Recognition of a site-specific integrase by a helical minibinder

A histidine projects from a loop of the target, a site-specific integrase from Muribaculaceae, with a ring that can both pack against hydrocarbon and form hydrogen bonds. Beside it lie helices bearing leucine and isoleucine, and farther out are several arginines. A 72-residue minibinder spans this mixed surface. Nothing here is measured by experiment; all structures and effects on binding are computational predictions.

Target sequence: MHRAFGLTQKYRKRLELGDISEGTVLRWERCVTYLKEYLKSHKKAEDIPLRDVTLPLIDDFELWLRTEKRCGHNCAIRYISTIRSVIRDAVNYKWLDVDPFYGKTYSKKKTNREHLSEAELNAIMSLDLKVLPRLEAVRDVFVFCCFTGLAFSDVSTLTADKIVTDADGELWIRKHREKTDELSSIPLLEIPRQIIEKYSDHKKIIGTDRLLPVLSNQRCNGYLKEIADLAGITKKLTTHVARHTFACLSLDNHVSIETISKMLGHSNIKTTQTYAKMQDKTISEDLVKMRRKFDGVVMA

Starting binder sequence: MTEVERTARELFEGLTPAHALQVLRQIRARPPEDPPQAEFRAALLELFADESDNEEVRELAREVLRERRERR

Computed backbone of the complex, before any changes:
Amino acid sequence: MHRAFGLTQKYRKRLELGDISEGTVLRWERCVTYLKEYLKSHKKAEDIPLRDVTLPLIDDFELWLRTEKRCGHNCAIRYISTIRSVIRDAVNYKWLDVDPFYGKTYSKKKTNREHLSEAELNAIMSLDLKVLPRLEAVRDVFVFCCFTGLAFSDVSTLTADKIVTDADGELWIRKHREKTDELSSIPLLEIPRQIIEKYSDHKKIIGTDRLLPVLSNQRCNGYLKEIADLAGITKKLTTHVARHTFACLSLDNHVSIETISKMLGHSNIKTTQTYAKMQDKTISEDLVKMRRKFDGVVMA
Amino acid sequence: MTEVERTARELFEGLTPAHALQVLRQIRARPPEDPPQAEFRAALLELFADESDNEEVRELAREVLRERRERR
């Protein structure tokens, strides 16, 4: 009985002979690692007969990759394509009578890359929205996210105790992310500082401890469409575009990916105070060009 | 998925090919285990190699992965 992983040794031998590339074998071995994990957790097996590699199994494995391993669409399709190649070999060897992939088609998707150019961001910041307070608030929160990297959900829970002053007098946001509880450490540029100041009295009137007025994601996206129309922006403007804009803007201004990762709030620091101070200095130094470019800009 | 992997995916999804190549050059310039964020750089590198829809990005990412395996 021929088993699903039975070709692994044959592929190793073909690599030694130069018949297939190292990349081909590496792809198969990575695929085997994930498929073994899936089979162990869902089938309590280390391997299965080739005849049991059916379309329902393959579809369930794809779903598992997408949900449990958080593989993107293209990554999942690449692993499924690797399995398809092995099945084609098995059919050619007469180890399998029927190709379970017959009639099935997989297509890759393009990556979502919407972000604002600096010119587009300046156009949004220049809109005079004073007579349209809800549009003004959504625009200001969007711009705040572009210069801090915070998600809208993180901004919605931002309170004054998360704004701290370091030993050098520099203001920082120190906030644990809502989704992950990981710490974001973000120096406040002048633009986001101006936005916080703009809404300081609004907080007192409404009786909230929140720094900024953040609407639901759906309502923000609706108002962002209107803001884009007014600014002459043809891109689809959503709350996710702000964090993409933060990343691209930072990269354009030579901020390192390590600093961007820190500002986005990823988990990696069990920190002595000394190590935290060293990272703060690195982040601040990386942001010098951003400050040079954007401090002194006045929003409408 | 770990938080590191989630953060890497979010950054990956927002980058243009030009920005992805810039990031790959930064990753290439650092030793694989050099703190901080070695795990984050590794996660990004895997995403560029496996999931990018841009051939040049995938090829550079695979080249960097090859170099790291050889510990050159």

Each round makes substitutions in the parent sequence, meaning the best binder so far, and is judged against it. Because the substitutions arrive together, their individual effects can only be inferred.

Round 1 changes Thr16 to Gln, Gln26 to Phe and Ala49 to Glu. Predicted binding by this variant trails that of the parent sequence. Gln26, in the binder's second helix, packs against target Ile257 and hydrogen-bonds to its backbone. Phenylalanine cannot make that bond and rests on target Ser256 instead, while binder Arg30 loses its salt bridge to target Glu258. These losses seem to outweigh the new packing of Gln16 on target Arg113 and His115; Glu49 only grazes target Arg78.

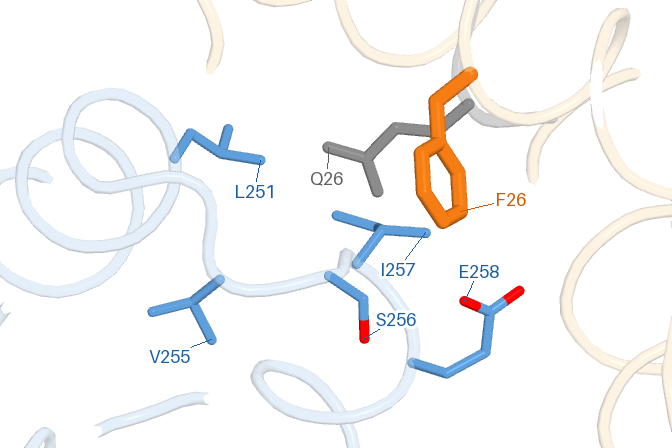
Gln26 to Phe near target Ser256 and Ile257, with the old side chain gray, the new one orange and target residues blue. Here and below, any dashes link polar atoms that lie close in one sampled model; a bond that most other predictions lack is treated as absent in the text.

Round 2 changes Val4 to Pro, Val23 to Ala and Gln37 to Glu. The variant is expected to bind much more strongly than the parent sequence, which it replaces. In the third helix, Glu37 keeps glutamine's packing on target Glu258 and adds a salt bridge to Lys262 and a hydrogen bond to His266, the loop histidine. Pro4 packs on that histidine as valine did, and binder Arg6 gains a salt bridge to target Glu182. The new polar contacts plausibly drive the gain, since the smaller Ala23 gives up most of valine's packing on target Leu251 and Ile257.

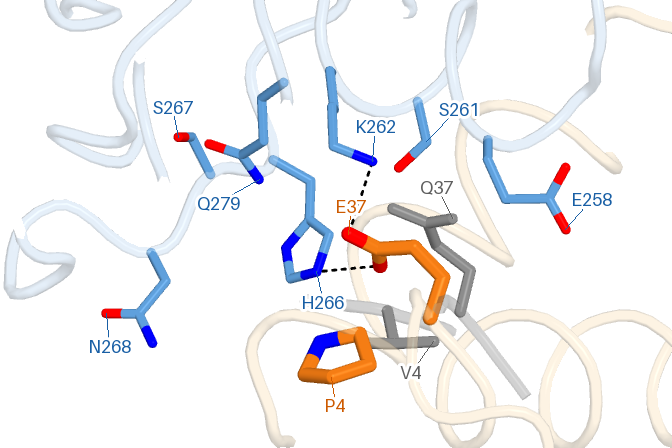
Gln37 to Glu and Val4 to Pro, with target Glu258, Lys262 and His266.

Round 3 changes Phe12 to Leu, Leu15 to Arg and Ala23 to Val. The modelled interface is much less stable, and no reliable binding pose emerges. In the parent sequence, Phe12 only brushes target Arg113, and Val23 merely restores a starting residue. Suspicion therefore falls on loop residue Leu15, which packs on target Leu251 and hydrogen-bonds through its backbone to Arg113. An arginine would bring positive charge to a greasy contact beside another arginine.

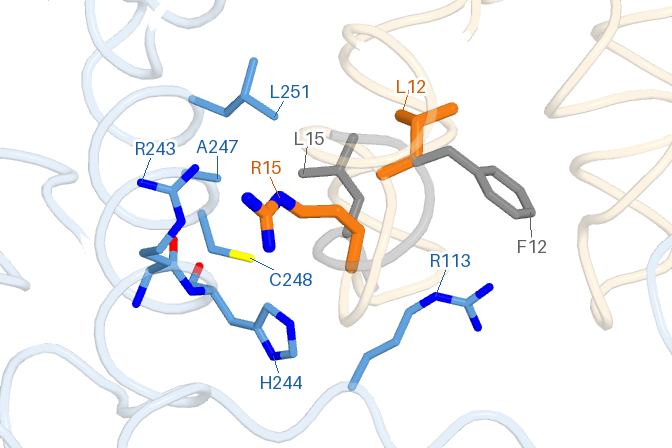
Leu15 to Arg and Phe12 to Leu, laid onto the earlier pose near target Arg113 and Leu251.

Round 4 introduces Arg6 to Leu, His19 to Ile and Arg58 to Lys. Predicted affinity worsens sharply, again without a dependable pose. His19, in the second helix, packs among target His115, Cys248 and Leu251 and hydrogen-bonds to Asp252 and the Cys248 backbone. Isoleucine can make neither bond, and Leu6 cannot pair with target Glu182; either loss could matter. Lys58 preserves the positive charge near target Arg78.

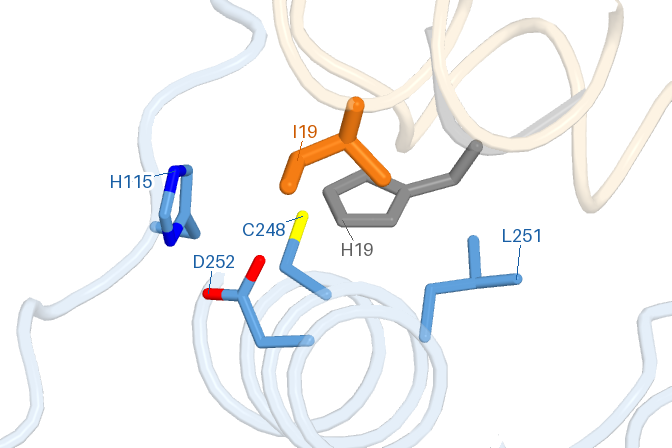
His19 to Ile, with target His115, Cys248, Leu251 and Asp252.

Round 5 changes His19 to Trp, Arg30 to Asn and Arg58 to His. These substitutions greatly reduce expected affinity and leave the pose uncertain. Tryptophan may be too bulky for the niche histidine occupies, and Asn30 lacks the charge to pair with target Glu258. Both variants at position 19 also alter Arg58, so the case for histidine is suggestive only.

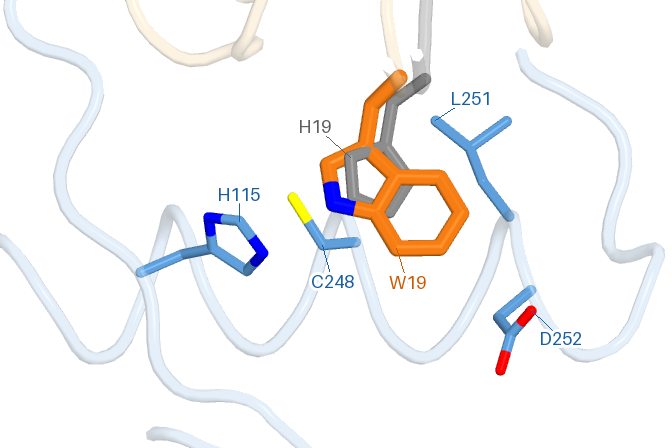
His19 to Trp among target His115, Cys248, Leu251 and Asp252.

Round 6 changes Glu3 to Lys, Asp50 to Asn and Glu51 to Ile. Against the parent sequence, the computed outcome is strongly negative for binding, and the pose shifts. Lys3 removes a like-charge encounter with target Glu182, which ought to help. In the third helix, however, Asn50 loses aspartate's salt bridge to target Arg30 and its backbone hydrogen bond to Arg78. Ile51 trades a hydrogen bond to the backbone of target Gly72 for packing on Cys75. This acidic pair may help hold the binder in register.

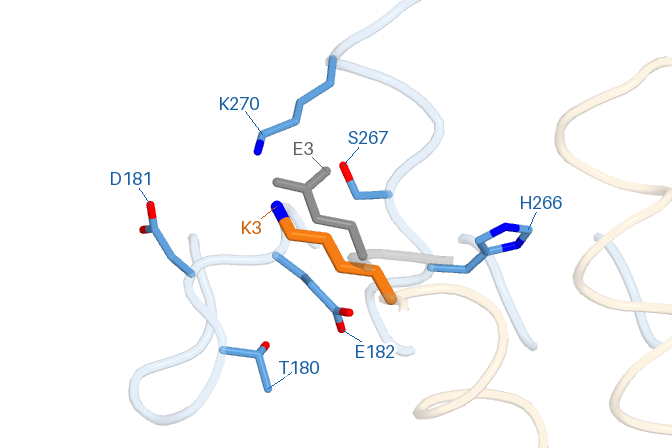
Glu3 to Lys near target Thr180, Glu182 and His266.

Round 7 changes Glu13 to Lys, Glu37 to Val and Asp50 to Asn. Predicted binding falls far short of that of the parent sequence. Position 13 hardly touches the target with either charge. Val37 still packs on target Glu258 but forfeits the bonds to Lys262 and His266. Asn50 keeps its backbone bond to target Arg78 this time, yet again lacks the salt bridge to Arg30. Removing two well-paired carboxylates is the likely cost.

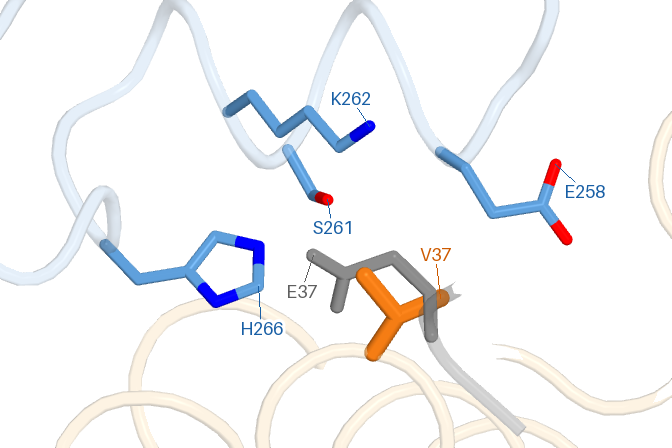
Glu37 to Val, with target Glu258, Lys262 and His266.

Round 8 changes Pro4 to Ser, Thr7 to Ser and Glu51 to Thr. The variant is predicted to bind more weakly than the parent sequence. In the first helix, Ser4 loses proline's packing on target His266, while Ser7 gains hydrogen bonds to that histidine but leaves Ser261. Thr51 makes no lasting contact, where glutamate reached target Gly72. The added hydrogen bonds apparently fail to repay what the smaller side chains surrender.

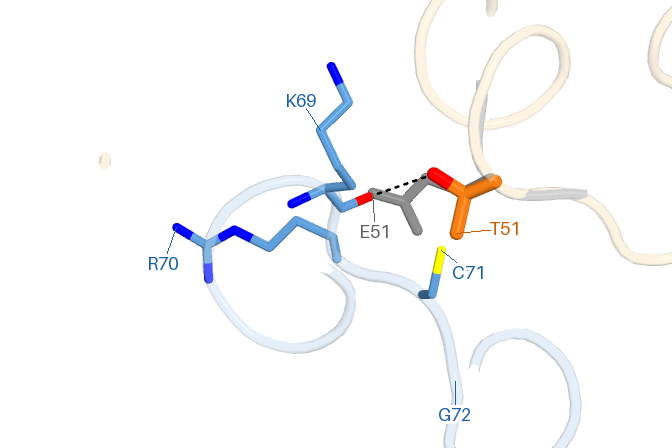
Glu51 to Thr near target Cys71 and Gly72, with the old binder laid onto the new pose.

Round 9 changes Glu3 to Ala, Thr7 to Ile and Arg41 to Gln. The modelled interface is more stable, and the variant becomes the parent sequence. Ile7 retains threonine's packing on target Ser261 and His266 and extends it to Glu182 and Leu264. Ala3 packs on Glu182 and His266 without bringing a negative charge to the former. Gln41 exchanges a salt bridge with target Glu258 for a hydrogen bond, and binder Arg30 also loses its bridge there. Fuller packing and less repulsion probably outweigh those losses.

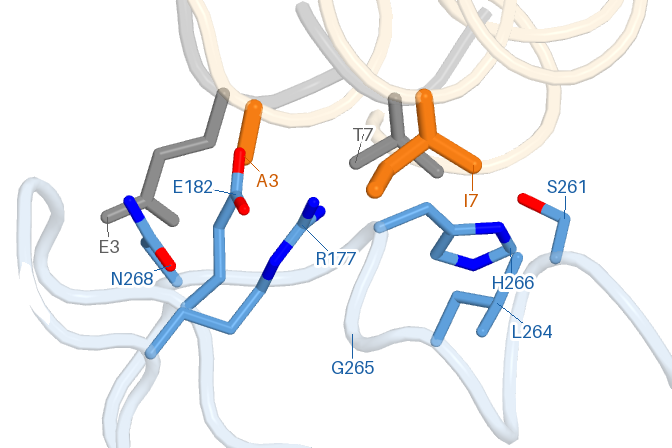
Thr7 to Ile and Glu3 to Ala, with target Glu182, Ser261, Leu264 and His266.

Round 10 introduces Leu11 to Ile, Ala23 to Val and Glu51 to Asp. Predicted affinity is about the same, and the parent sequence stays. Ile11 still packs on target Ile257 and Leu264, exchanging Ile260 for Ser261. Val23 adds contact with target Leu251 as binder Leu15 and Gln22 lose theirs, which argues against valine alone causing the collapse in round 3. Asp51 remains on target Cys75 and hydrogen-bonds to its backbone. These conservative changes seem only to redistribute contact.

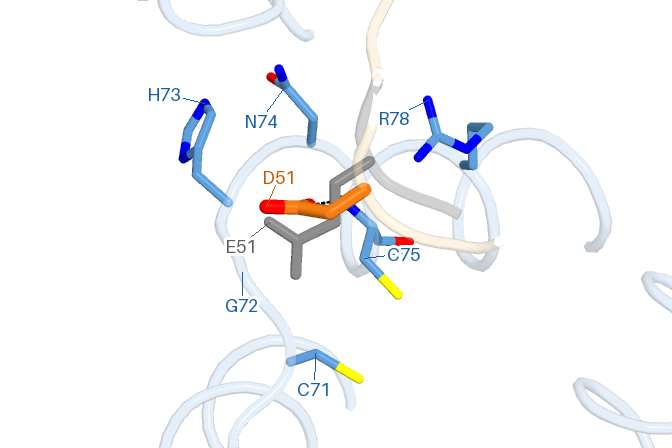
Glu51 to Asp beside target Gly72, Asn74 and Cys75.

Round 11 changes Glu10 to Asp, Gln22 to Thr and Asp34 to Arg. The substitutions are together roughly neutral for expected affinity and are not carried forward. Asp10 keeps the salt bridges to target Arg177 and Arg243, suggesting that charge matters more than reach here. Thr22 largely withdraws from target Leu251, losing glutamine's hydrogen bond to its backbone. In a binder loop, Arg34 packs on target Tyr275 where aspartate formed a hydrogen bond.

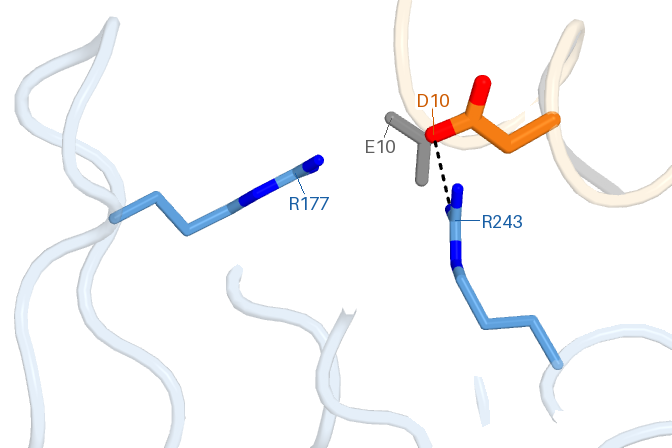
Glu10 to Asp, with target Arg177 and Arg243.

Round 12 changes Leu15 to Ile, Gln22 to Ser and Ile27 to Val. Compared with the parent sequence, the computed outcome is negative for binding. Ile15 preserves leucine's contacts and adds target Cys248. Ser22 loses hold of target Leu251, although a similar retreat was tolerated in round 11. That points toward Val27, which is a carbon smaller than isoleucine and only skims target Ile257.

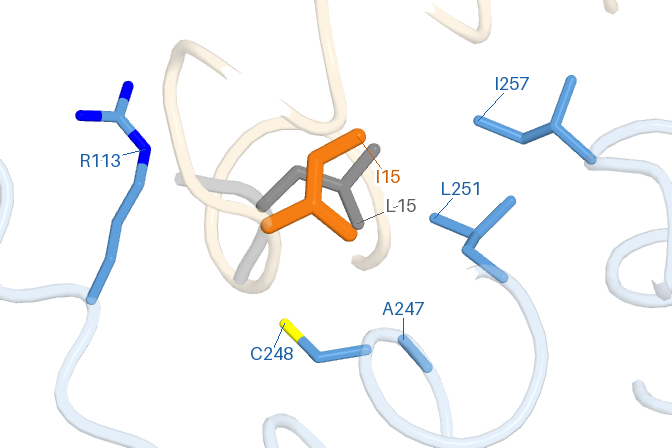
Leu15 to Ile near target Arg113, Cys248 and Leu251.

Round 13 changes Ile7 to Ala, Phe12 to Trp and Asp53 to Thr. Predicted binding lags far behind that of the parent sequence. Of isoleucine's partners on the target, Ala7 retains only His266. In the loop after the third helix, Thr53 loses aspartate's salt bridge to target Arg113 and its hydrogen bond to the Thr111 backbone. Trp12 gains packing on Thr111, apparently too little to offset the two weakened anchors.

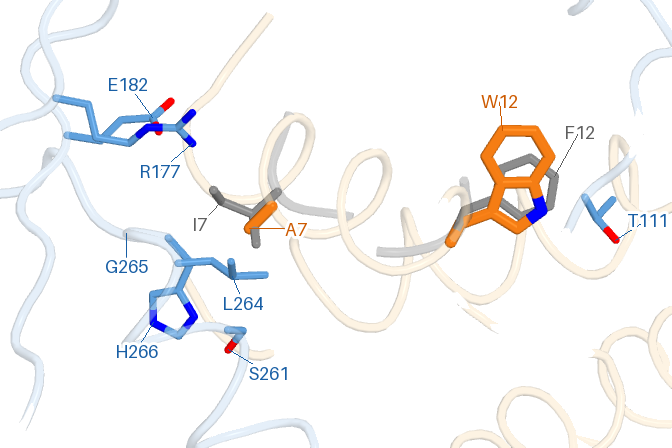
Ile7 to Ala and Phe12 to Trp, with target Thr111, Leu264 and His266.

Round 14 changes Glu13 to Ser, Gln26 to Glu and Asp53 to Lys. The variant is expected to bind less well than the parent sequence, and its pose shifts. Position 13 remains peripheral, and Glu26 keeps glutamine's contacts with target Ser256 and Ile257. Lys53 has no steady partner, plausibly because target Lys110 and Arg113 repel it, and binder Leu15 loses its backbone bond to Arg113.

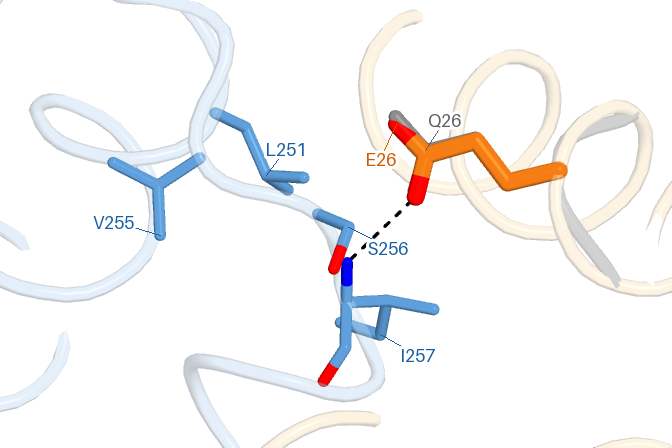
Gln26 to Glu near target Ser256 and Ile257, with the old binder laid onto the new pose.

The best design is the round 9 variant, which combines Val4 to Pro, Val23 to Ala and Gln37 to Glu with Glu3 to Ala, Thr7 to Ile and Arg41 to Gln. It is predicted to bind far better than the starting binder, through a confidently modelled interface.

Final binder sequence: MTAPERIARELFEGLTPAHALQALRQIRARPPEDPPEAEFQAALLELFADESDNEEVRELAREVLRERRERR

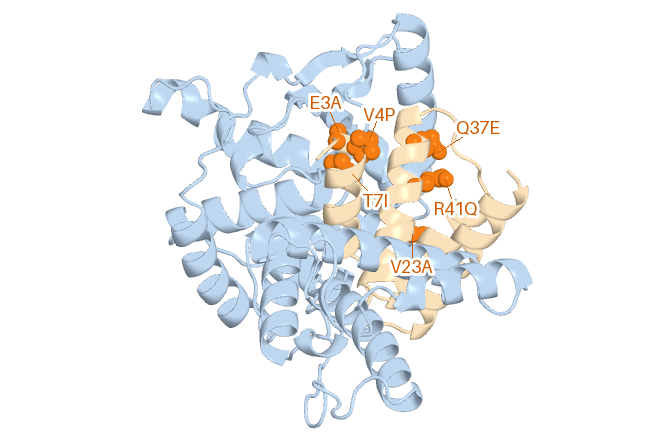
The whole final complex, with the target pale blue, the binder pale orange and side chains that differ from the start as orange spheres.

For this target, the predictions favor a nonpolar center held by matched charges. Binder Ile7 and Pro4 cover target His266, with an uncharged residue at position 3 beside Glu182. Aliphatic side chains at binder positions 11, 15 and 27 cover target Leu251, Ile257 and Leu264, while position 23 accepts alanine or valine. Binder His19 and Gln26 supply hydrogen bonds to target Asp252 and the Ile257 backbone.

Around that center, the models prefer carboxylates at binder position 10 for target Arg177 and Arg243, at 37 for Lys262, at 50 for Arg30, at 51 near Cys75 and at 53 for Arg113, together with binder Arg6 for target Glu182. With the caution that no substitution is tested alone, they disfavor shrinking positions 7 or 27, placing a charge at 15, replacing His19 with a hydrophobic residue, putting an aromatic ring at 26, and neutralizing or reversing the acids that face the target's basic side chains.